User: The target is Golgin candidate 2 from Zea mays.

Target sequence: MFQASELQTSMIETLEAVEIEKQRHHNTRMEALARLARLEVTNGELAKSLAREQWELEVQVDQVAQLREEVELKKLAQDKYRRKLTKIQKTSAPPVDEVSNQLTFA

Starting binder: SEEELEEIQERIEELFDAIEDLLEAAAEVEAQAPKMPPKEVIERLKAIVERIRDLLAEAEEAAAEL

The predicted pose of the binder on its target:
């Protein structure tokens, strides 16, 4: 009766189990590396999206600043025009016809 | 008529008063921006800018009637 045959079979089964476990560890490590790579790509895409939002915000702030200047210039032009019309109306106003007044009269 | 001219100028003044209120609202949005999502700040400033441009166009149309 050969216990050597039983020991050989047990050793073969143990070596096969070790190889299966090595393969599972390799597969787990490769999956972890793939997840890390996908996260790095996602982080890069998020960083680009954030940069575009910051740029657009700066554009809108600049638009408001430009409008403030444009509004000030147009207010000044309107105020000058209004003053010019007031002067013309004062010099063109008809004289008061009567200090009296008309009574009233008829 | 002088009454029509005064009415047009009063309308122009009211339009510029409304524009100043909108510029103040834009300044408040800018001051609160660090506490807000950037997308919301962008949307609010865009809406304010568009409204100011519309009121400026109305003021120019009214001024052309003078």
């Amino acid at each position: 009766m050969f216990q050597a045959s039983e020991l050989q079979t047990s050793m073969i089964e143990t070596l096969e189990a070790v190889e299966i476990e090595k393969q599972r560890h390799h597969n787990t490590r490769m999956e972890a590396l793939a997840r890390l790579a996908r996260l790095e790509v996602t982080n890069g895409e998020l960083a680009k999206s954030l940069a575009r939002e910051q740029w657009e915000l700066e554009v809108q702030v600049d638009q408001v600043a430009q409008l403030r200047e444009e509004v000030e210039l147009k207010k000044l032009a309107q105020d000058k025009y209004r003053r010019k019309l007031t002067k013309i109306q004062k010099t063109s106003a008809p004289p008061v016809d009567e200090v009296s007044n008309q009574l009233t009269f008829a | 008529s002088e009454e029509e001219l005064e009415e047009i100028q009063e309308r122009i003044e009211e339009l510029f008063d409304a524009i100043e209120d909108l510029l103040e609202a834009a300044a408040e949005v800018e001051a609160q921006a660090p506490k807000m999502p950037p997308k919301e700040v962008i949307e609010r400033l865009k809406a304010i800018v568009e409204r100011i441009r519309d009121l400026l166009a109305e003021a120019e149309e009214a001024a052309a009637e003078l």

Reply: All structures and binding effects discussed here are computed predictions, not measurements.

User: What happens with p.Gln9Asn in the binder's first helix and p.Val49Thr in its second?

Reply: Predicted binding is about the same, so the starting design remains the reference. Gln9 rests against target Arg82, whereas the shorter Asn9 finds no lasting partner. Thr49, similar to valine in shape but more polar, keeps target Leu67 and trades Gln63 for Val64.

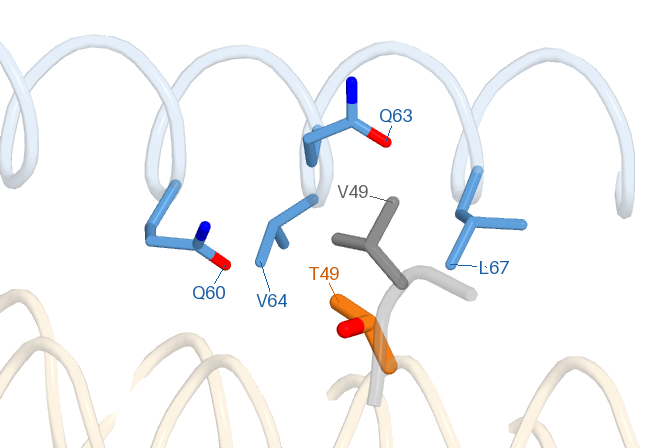
The p.Val49Thr site, with the old side chain gray, the new one orange, and target Gln60, Gln63, Val64 and Leu67 blue. Only one of the repeated predictions is pictured each time, with dashes for its possible hydrogen bonds; the text counts only contacts that most of the models share.

User: What about p.Ile12His, in the first helix?

Reply: This variant is predicted to bind more weakly. Ile12 lies against target Gln78, and with histidine the binder cannot be placed reliably. A polar ring may fit there less well than a branched hydrocarbon.

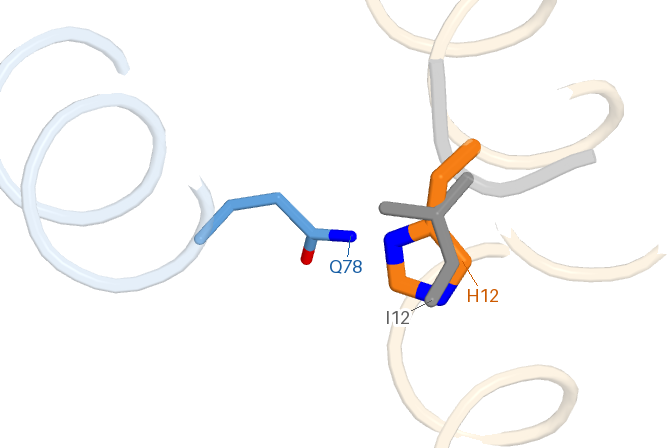
The p.Ile12His mutation beside target Gln78.

User: And p.Ala27Tyr with p.Lys46Tyr, one in each helix?

Reply: The pair gives a predicted loss. In the reference, Ala27 grazes target Arg68 and Lys46 lies against target Gln60; the variant's placement is uncertain. Either bulky ring could crowd the interface, but their effects cannot be separated.

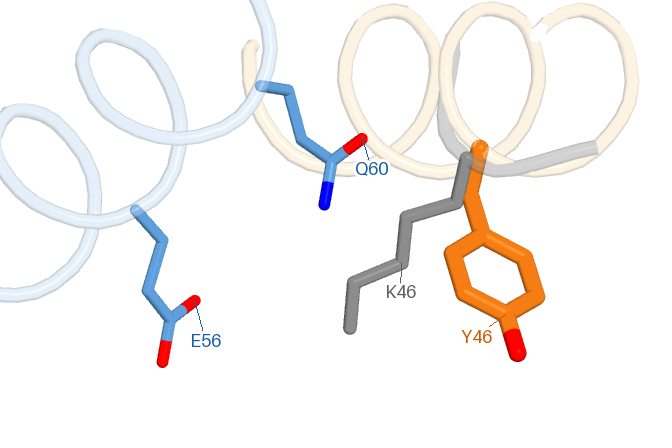
The p.Lys46Tyr mutation with target Glu56 and Gln60.

User: How does p.Glu20Asp fare in the first helix?

Reply: It is predicted to bind more tightly and becomes the reference. Glu20 forms a salt bridge with target Lys75 but also sits near the negatively charged target Glu72. Aspartate, one carbon shorter, keeps the bridge without that close approach, which probably eases repulsion. The gain comes even though binder Glu30 loses its salt bridge to target Arg68, and binder Arg53 its hydrogen bond to target Gln63.

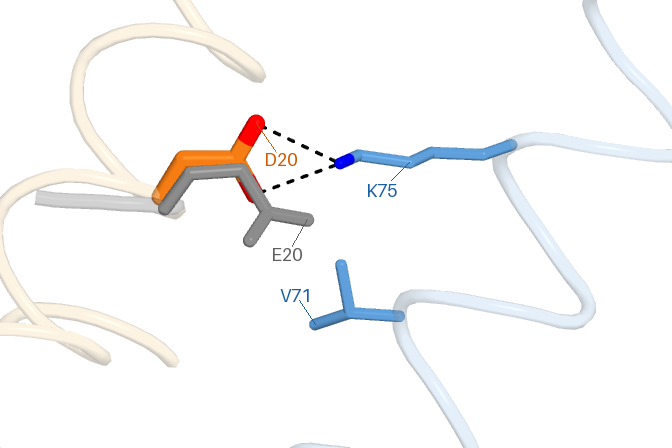
The p.Glu20Asp mutation near target Val71 and Lys75.

User: What does p.Asp20Trp do at the same position?

Reply: It is predicted to diminish binding sharply. Tryptophan cannot replace the salt bridge to target Lys75, and no dependable binding arrangement emerges. This charged patch seems to suit a small acid much better than a large aromatic ring.

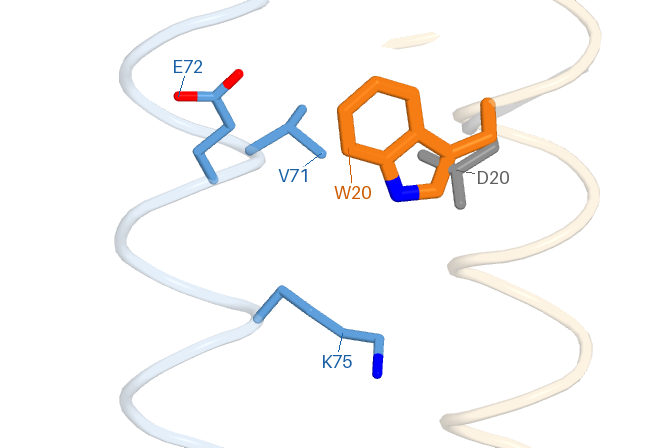
The p.Asp20Trp mutation with target Val71, Glu72 and Lys75.

User: What about p.Ile19Leu in the first helix with p.Leu56Ser in the second?

Reply: The result is a predicted loss. Ile19 and Leu56 both contact target Val71 in the reference. The variant docks differently, with Leu19 against target Leu39 and Ser56 just brushing target Leu36 and Leu39. Reshaping one hydrophobic side chain and removing another may undermine the original site, though neither mutation is tested alone.

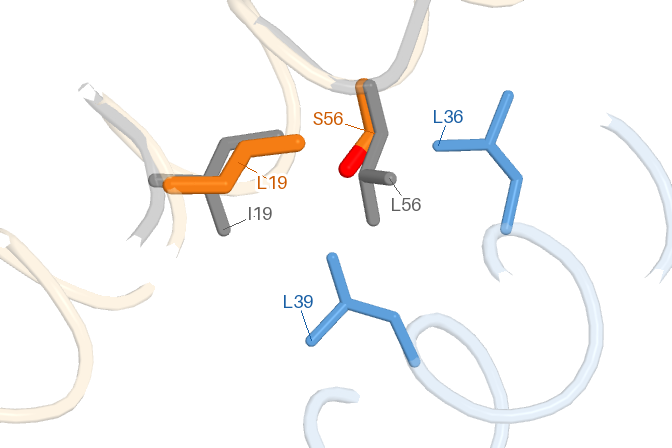
The p.Leu56Ser and p.Ile19Leu mutations near target Leu36 and Leu39, with the old binder superimposed on the new pose.

User: And p.Leu45Met with p.Leu56Pro, both in the second helix?

Reply: This variant is predicted to bind far more weakly. The leucines meet target Gln60 and Val71, respectively, while their replacements cannot be positioned with confidence. Proline lacks the backbone hydrogen needed for helical hydrogen bonding, making it a plausible cause, but methionine may contribute.

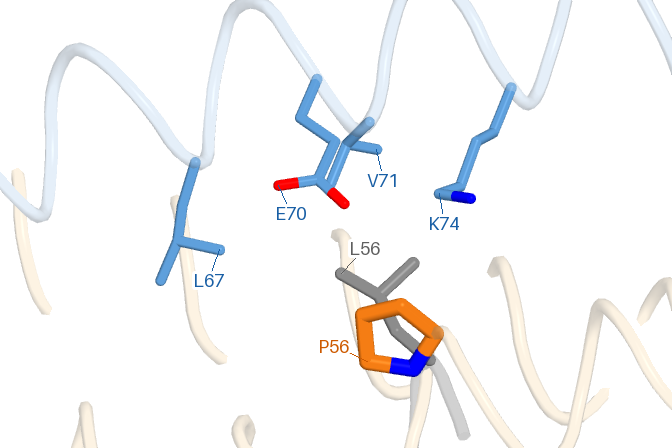
The p.Leu56Pro mutation, overlaid on the reference pose, with target Leu67, Glu70, Val71 and Lys74.

User: What comes of p.Leu23Tyr, in the first helix?

Reply: It brings a large predicted loss. Leu23 nestles against target Arg68 and Val71, and the tyrosine variant has no trustworthy placement. Its polar hydroxyl may be hard to accommodate in this largely nonpolar contact.

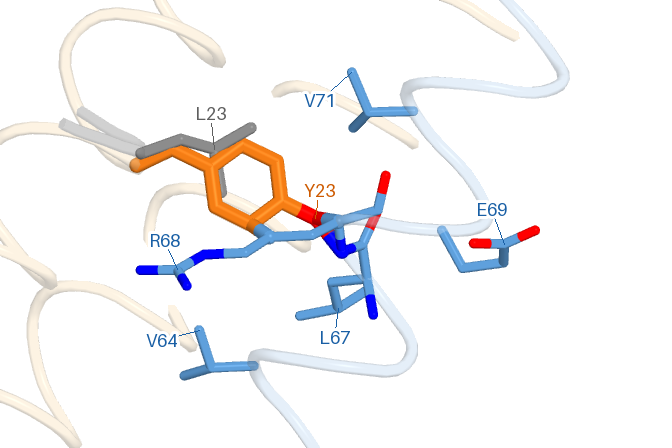
The p.Leu23Tyr mutation among target Val64, Leu67, Arg68 and Val71.

User: How about p.Arg53Leu, in the second helix?

Reply: The binder is predicted to bind much more weakly. Arg53 lies along target Leu67, and with leucine the docking becomes uncertain. A hydrophobic partner might seem to suit leucine, so this contact alone does not explain the loss; arginine's reach or charged tip may matter.

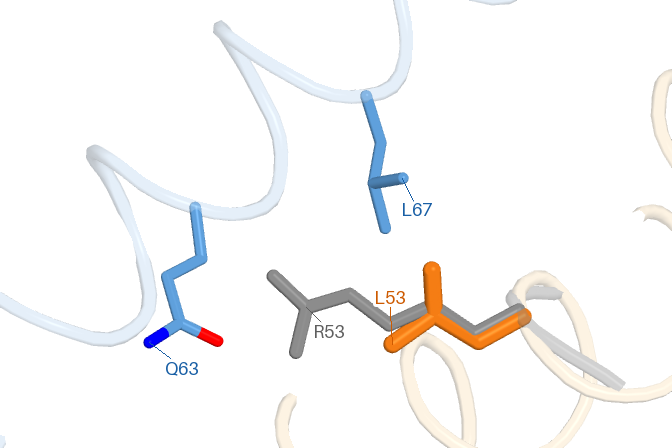
The p.Arg53Leu mutation, overlaid on the reference pose, with target Gln63 and Leu67.

User: And p.Arg53Lys together with p.Leu56Met?

Reply: Together they are predicted to diminish binding greatly. Arg53 and Leu56 contact target Leu67 and Val71, respectively, but the variant yields no reliable complex. Preserving positive charge at one position and hydrophobicity at the other is apparently insufficient, although either mutation could be responsible.

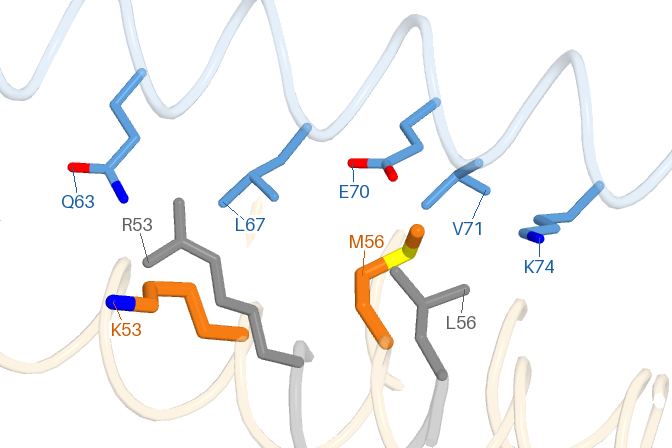
The p.Leu56Met and p.Arg53Lys mutations with target Gln63, Leu67, Glu70, Val71 and Lys74.

User: What does p.Val41Ala do, early in the second helix?

Reply: It gives a predicted gain and joins Asp20 in the reference. Val41 presses against target Leu57, which the smaller alanine only skims, while binder Glu30 gains contact with target Val61. Trimming the side chain may let the helices settle more favorably against the target.

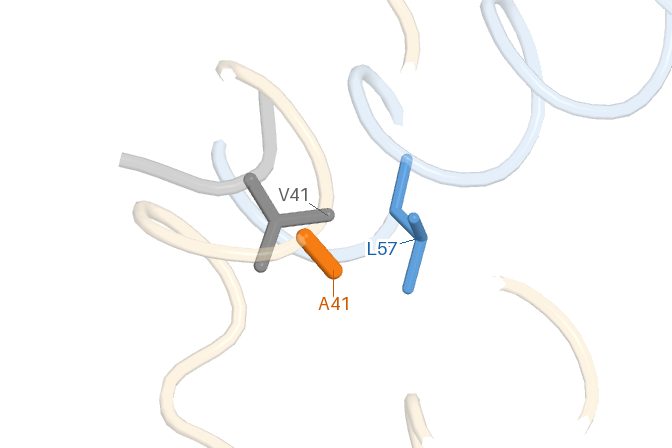
The p.Val41Ala mutation beside target Leu57.

User: What about p.Val49Ile with p.Ala59Leu, further along that helix?

Reply: The pair is predicted to boost binding, and both enter the reference. Val49 contacts target Leu67, while the larger Ile49 also reaches Gln60 and Val64. Ala59 has no consistent partner, but Leu59 meets target Lys74. Elsewhere, binder Pro38 gains target Glu53, binder Leu56 shifts from target Val71 to Lys74, and binder Gln9 leaves target Arg82. The added hydrocarbon probably fills out the interface, though neither mutation can take sole credit.

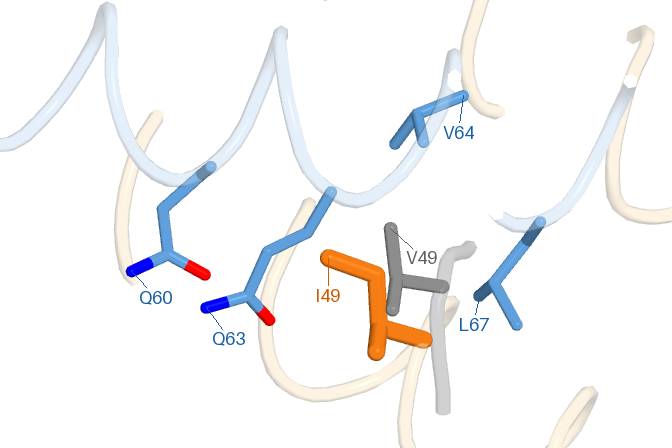
The p.Val49Ile mutation with target Gln60, Gln63, Val64 and Leu67.

User: How does p.Glu30Ser fare, late in the first helix?

Reply: It is predicted to bind more weakly. Glu30 leans on target Val61, which serine scarcely reaches, and binder Arg53 loses contact with target Leu67. Glutamate's longer carbon stem may supply useful packing.

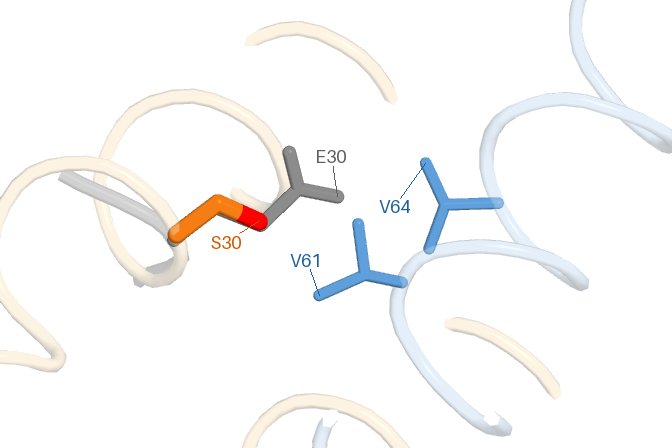
The p.Glu30Ser mutation near target Val61 and Val64.

User: And p.Asp20Glu combined with p.Glu30Leu?

Reply: That is a large predicted loss. Glu20 keeps the salt bridge to target Lys75, but Leu30 only grazes target Val61, and binder Arg53 again loses target Leu67. The earlier comparison at position 20 suggests that reverting to glutamate costs something, though each mutation's share here is unknown.

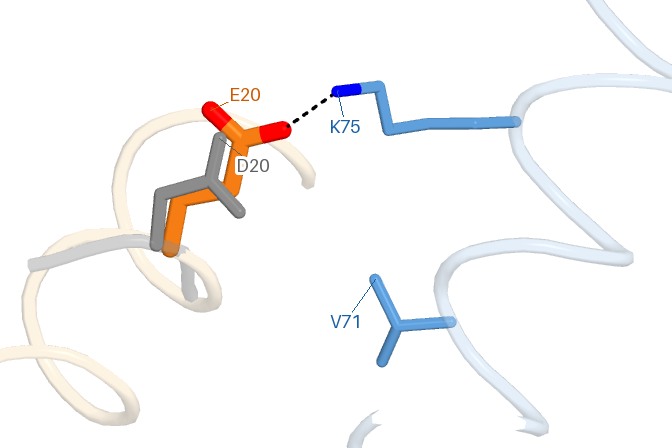
The p.Asp20Glu mutation with target Val71 and Lys75.

User: What happens with p.Lys46Arg, in the second helix?

Reply: Predicted binding is essentially unchanged, and the reference keeps lysine. Both long, positively charged side chains rest on target Gln60, apparently doing the same job.

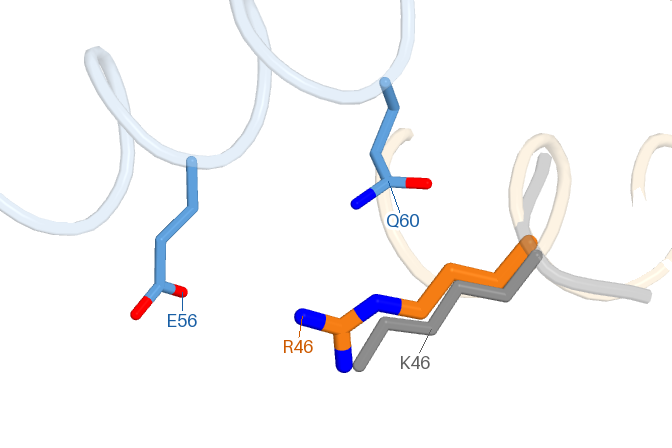
The p.Lys46Arg mutation beside target Glu56 and Gln60.

User: And p.Leu23Phe, in the first helix?

Reply: It is predicted to bind about as tightly, so Leu23 stays. Phenylalanine keeps target Arg68 and Val71 and adds Val64 and Leu67. Binder Lys39 also gains a salt bridge to target Glu53, and binder Leu56 regains target Val71, all without clear benefit. Since this ring is tolerated, tyrosine's loss probably stems from its hydroxyl.

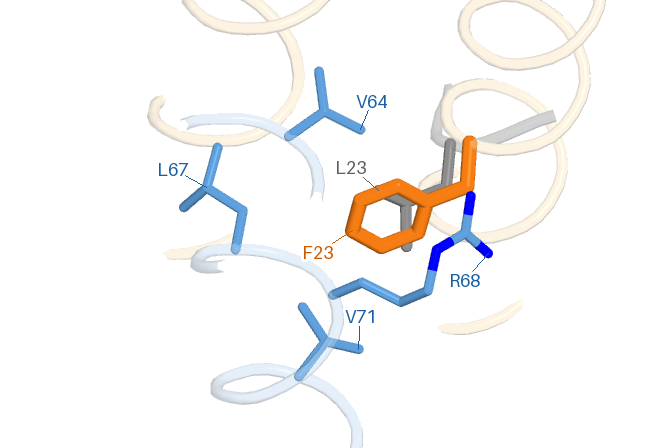
The p.Leu23Phe mutation among target Val64, Leu67, Arg68 and Val71.

User: Which design is best overall, and what does this target want?

Reply: The best design carries p.Glu20Asp, p.Val41Ala, p.Val49Ile and p.Ala59Leu. It is predicted to bind far more tightly than the starting binder, with moderate confidence in the modelled interface.

Final binder: SEEELEEIQERIEELFDAIDDLLEAAAEVEAQAPKMPPKEAIERLKAIIERIRDLLAELEEAAAEL

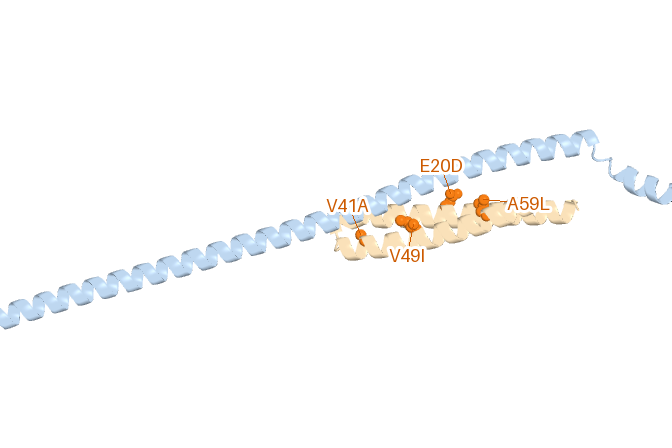
The whole final complex, with the target pale blue, the binder pale orange and the mutated side chains as orange spheres.

The predictions favor two helices presenting a mostly hydrophobic face along the target's helix. In the first, Ile12, Phe16, Ile19 and Leu23 cover the target from Arg68 to Gln78, with phenylalanine also tolerated at 23. In the second, Ile42, Leu45, Ile49 and Ile52 cover the target from Glu56 to Leu67, while Leu56 and Leu59 meet its Lys74. Ile49 and Leu59 are favored as a pair, whereas position 41 does better with a small alanine.

Binder acids Glu13, Asp20 and Glu60 pair with target Arg82, Lys75 and Lys74, respectively, with the shorter acid preferred at 20. The predictions also favor keeping binder Glu30 and Arg53, and accept lysine or arginine at 46. They disfavor histidine at 12, tryptophan at 20, tyrosine at 23, serine at 30 and leucine at 53. Every variant replacing binder Leu56 also shows a predicted loss, though always alongside another mutation.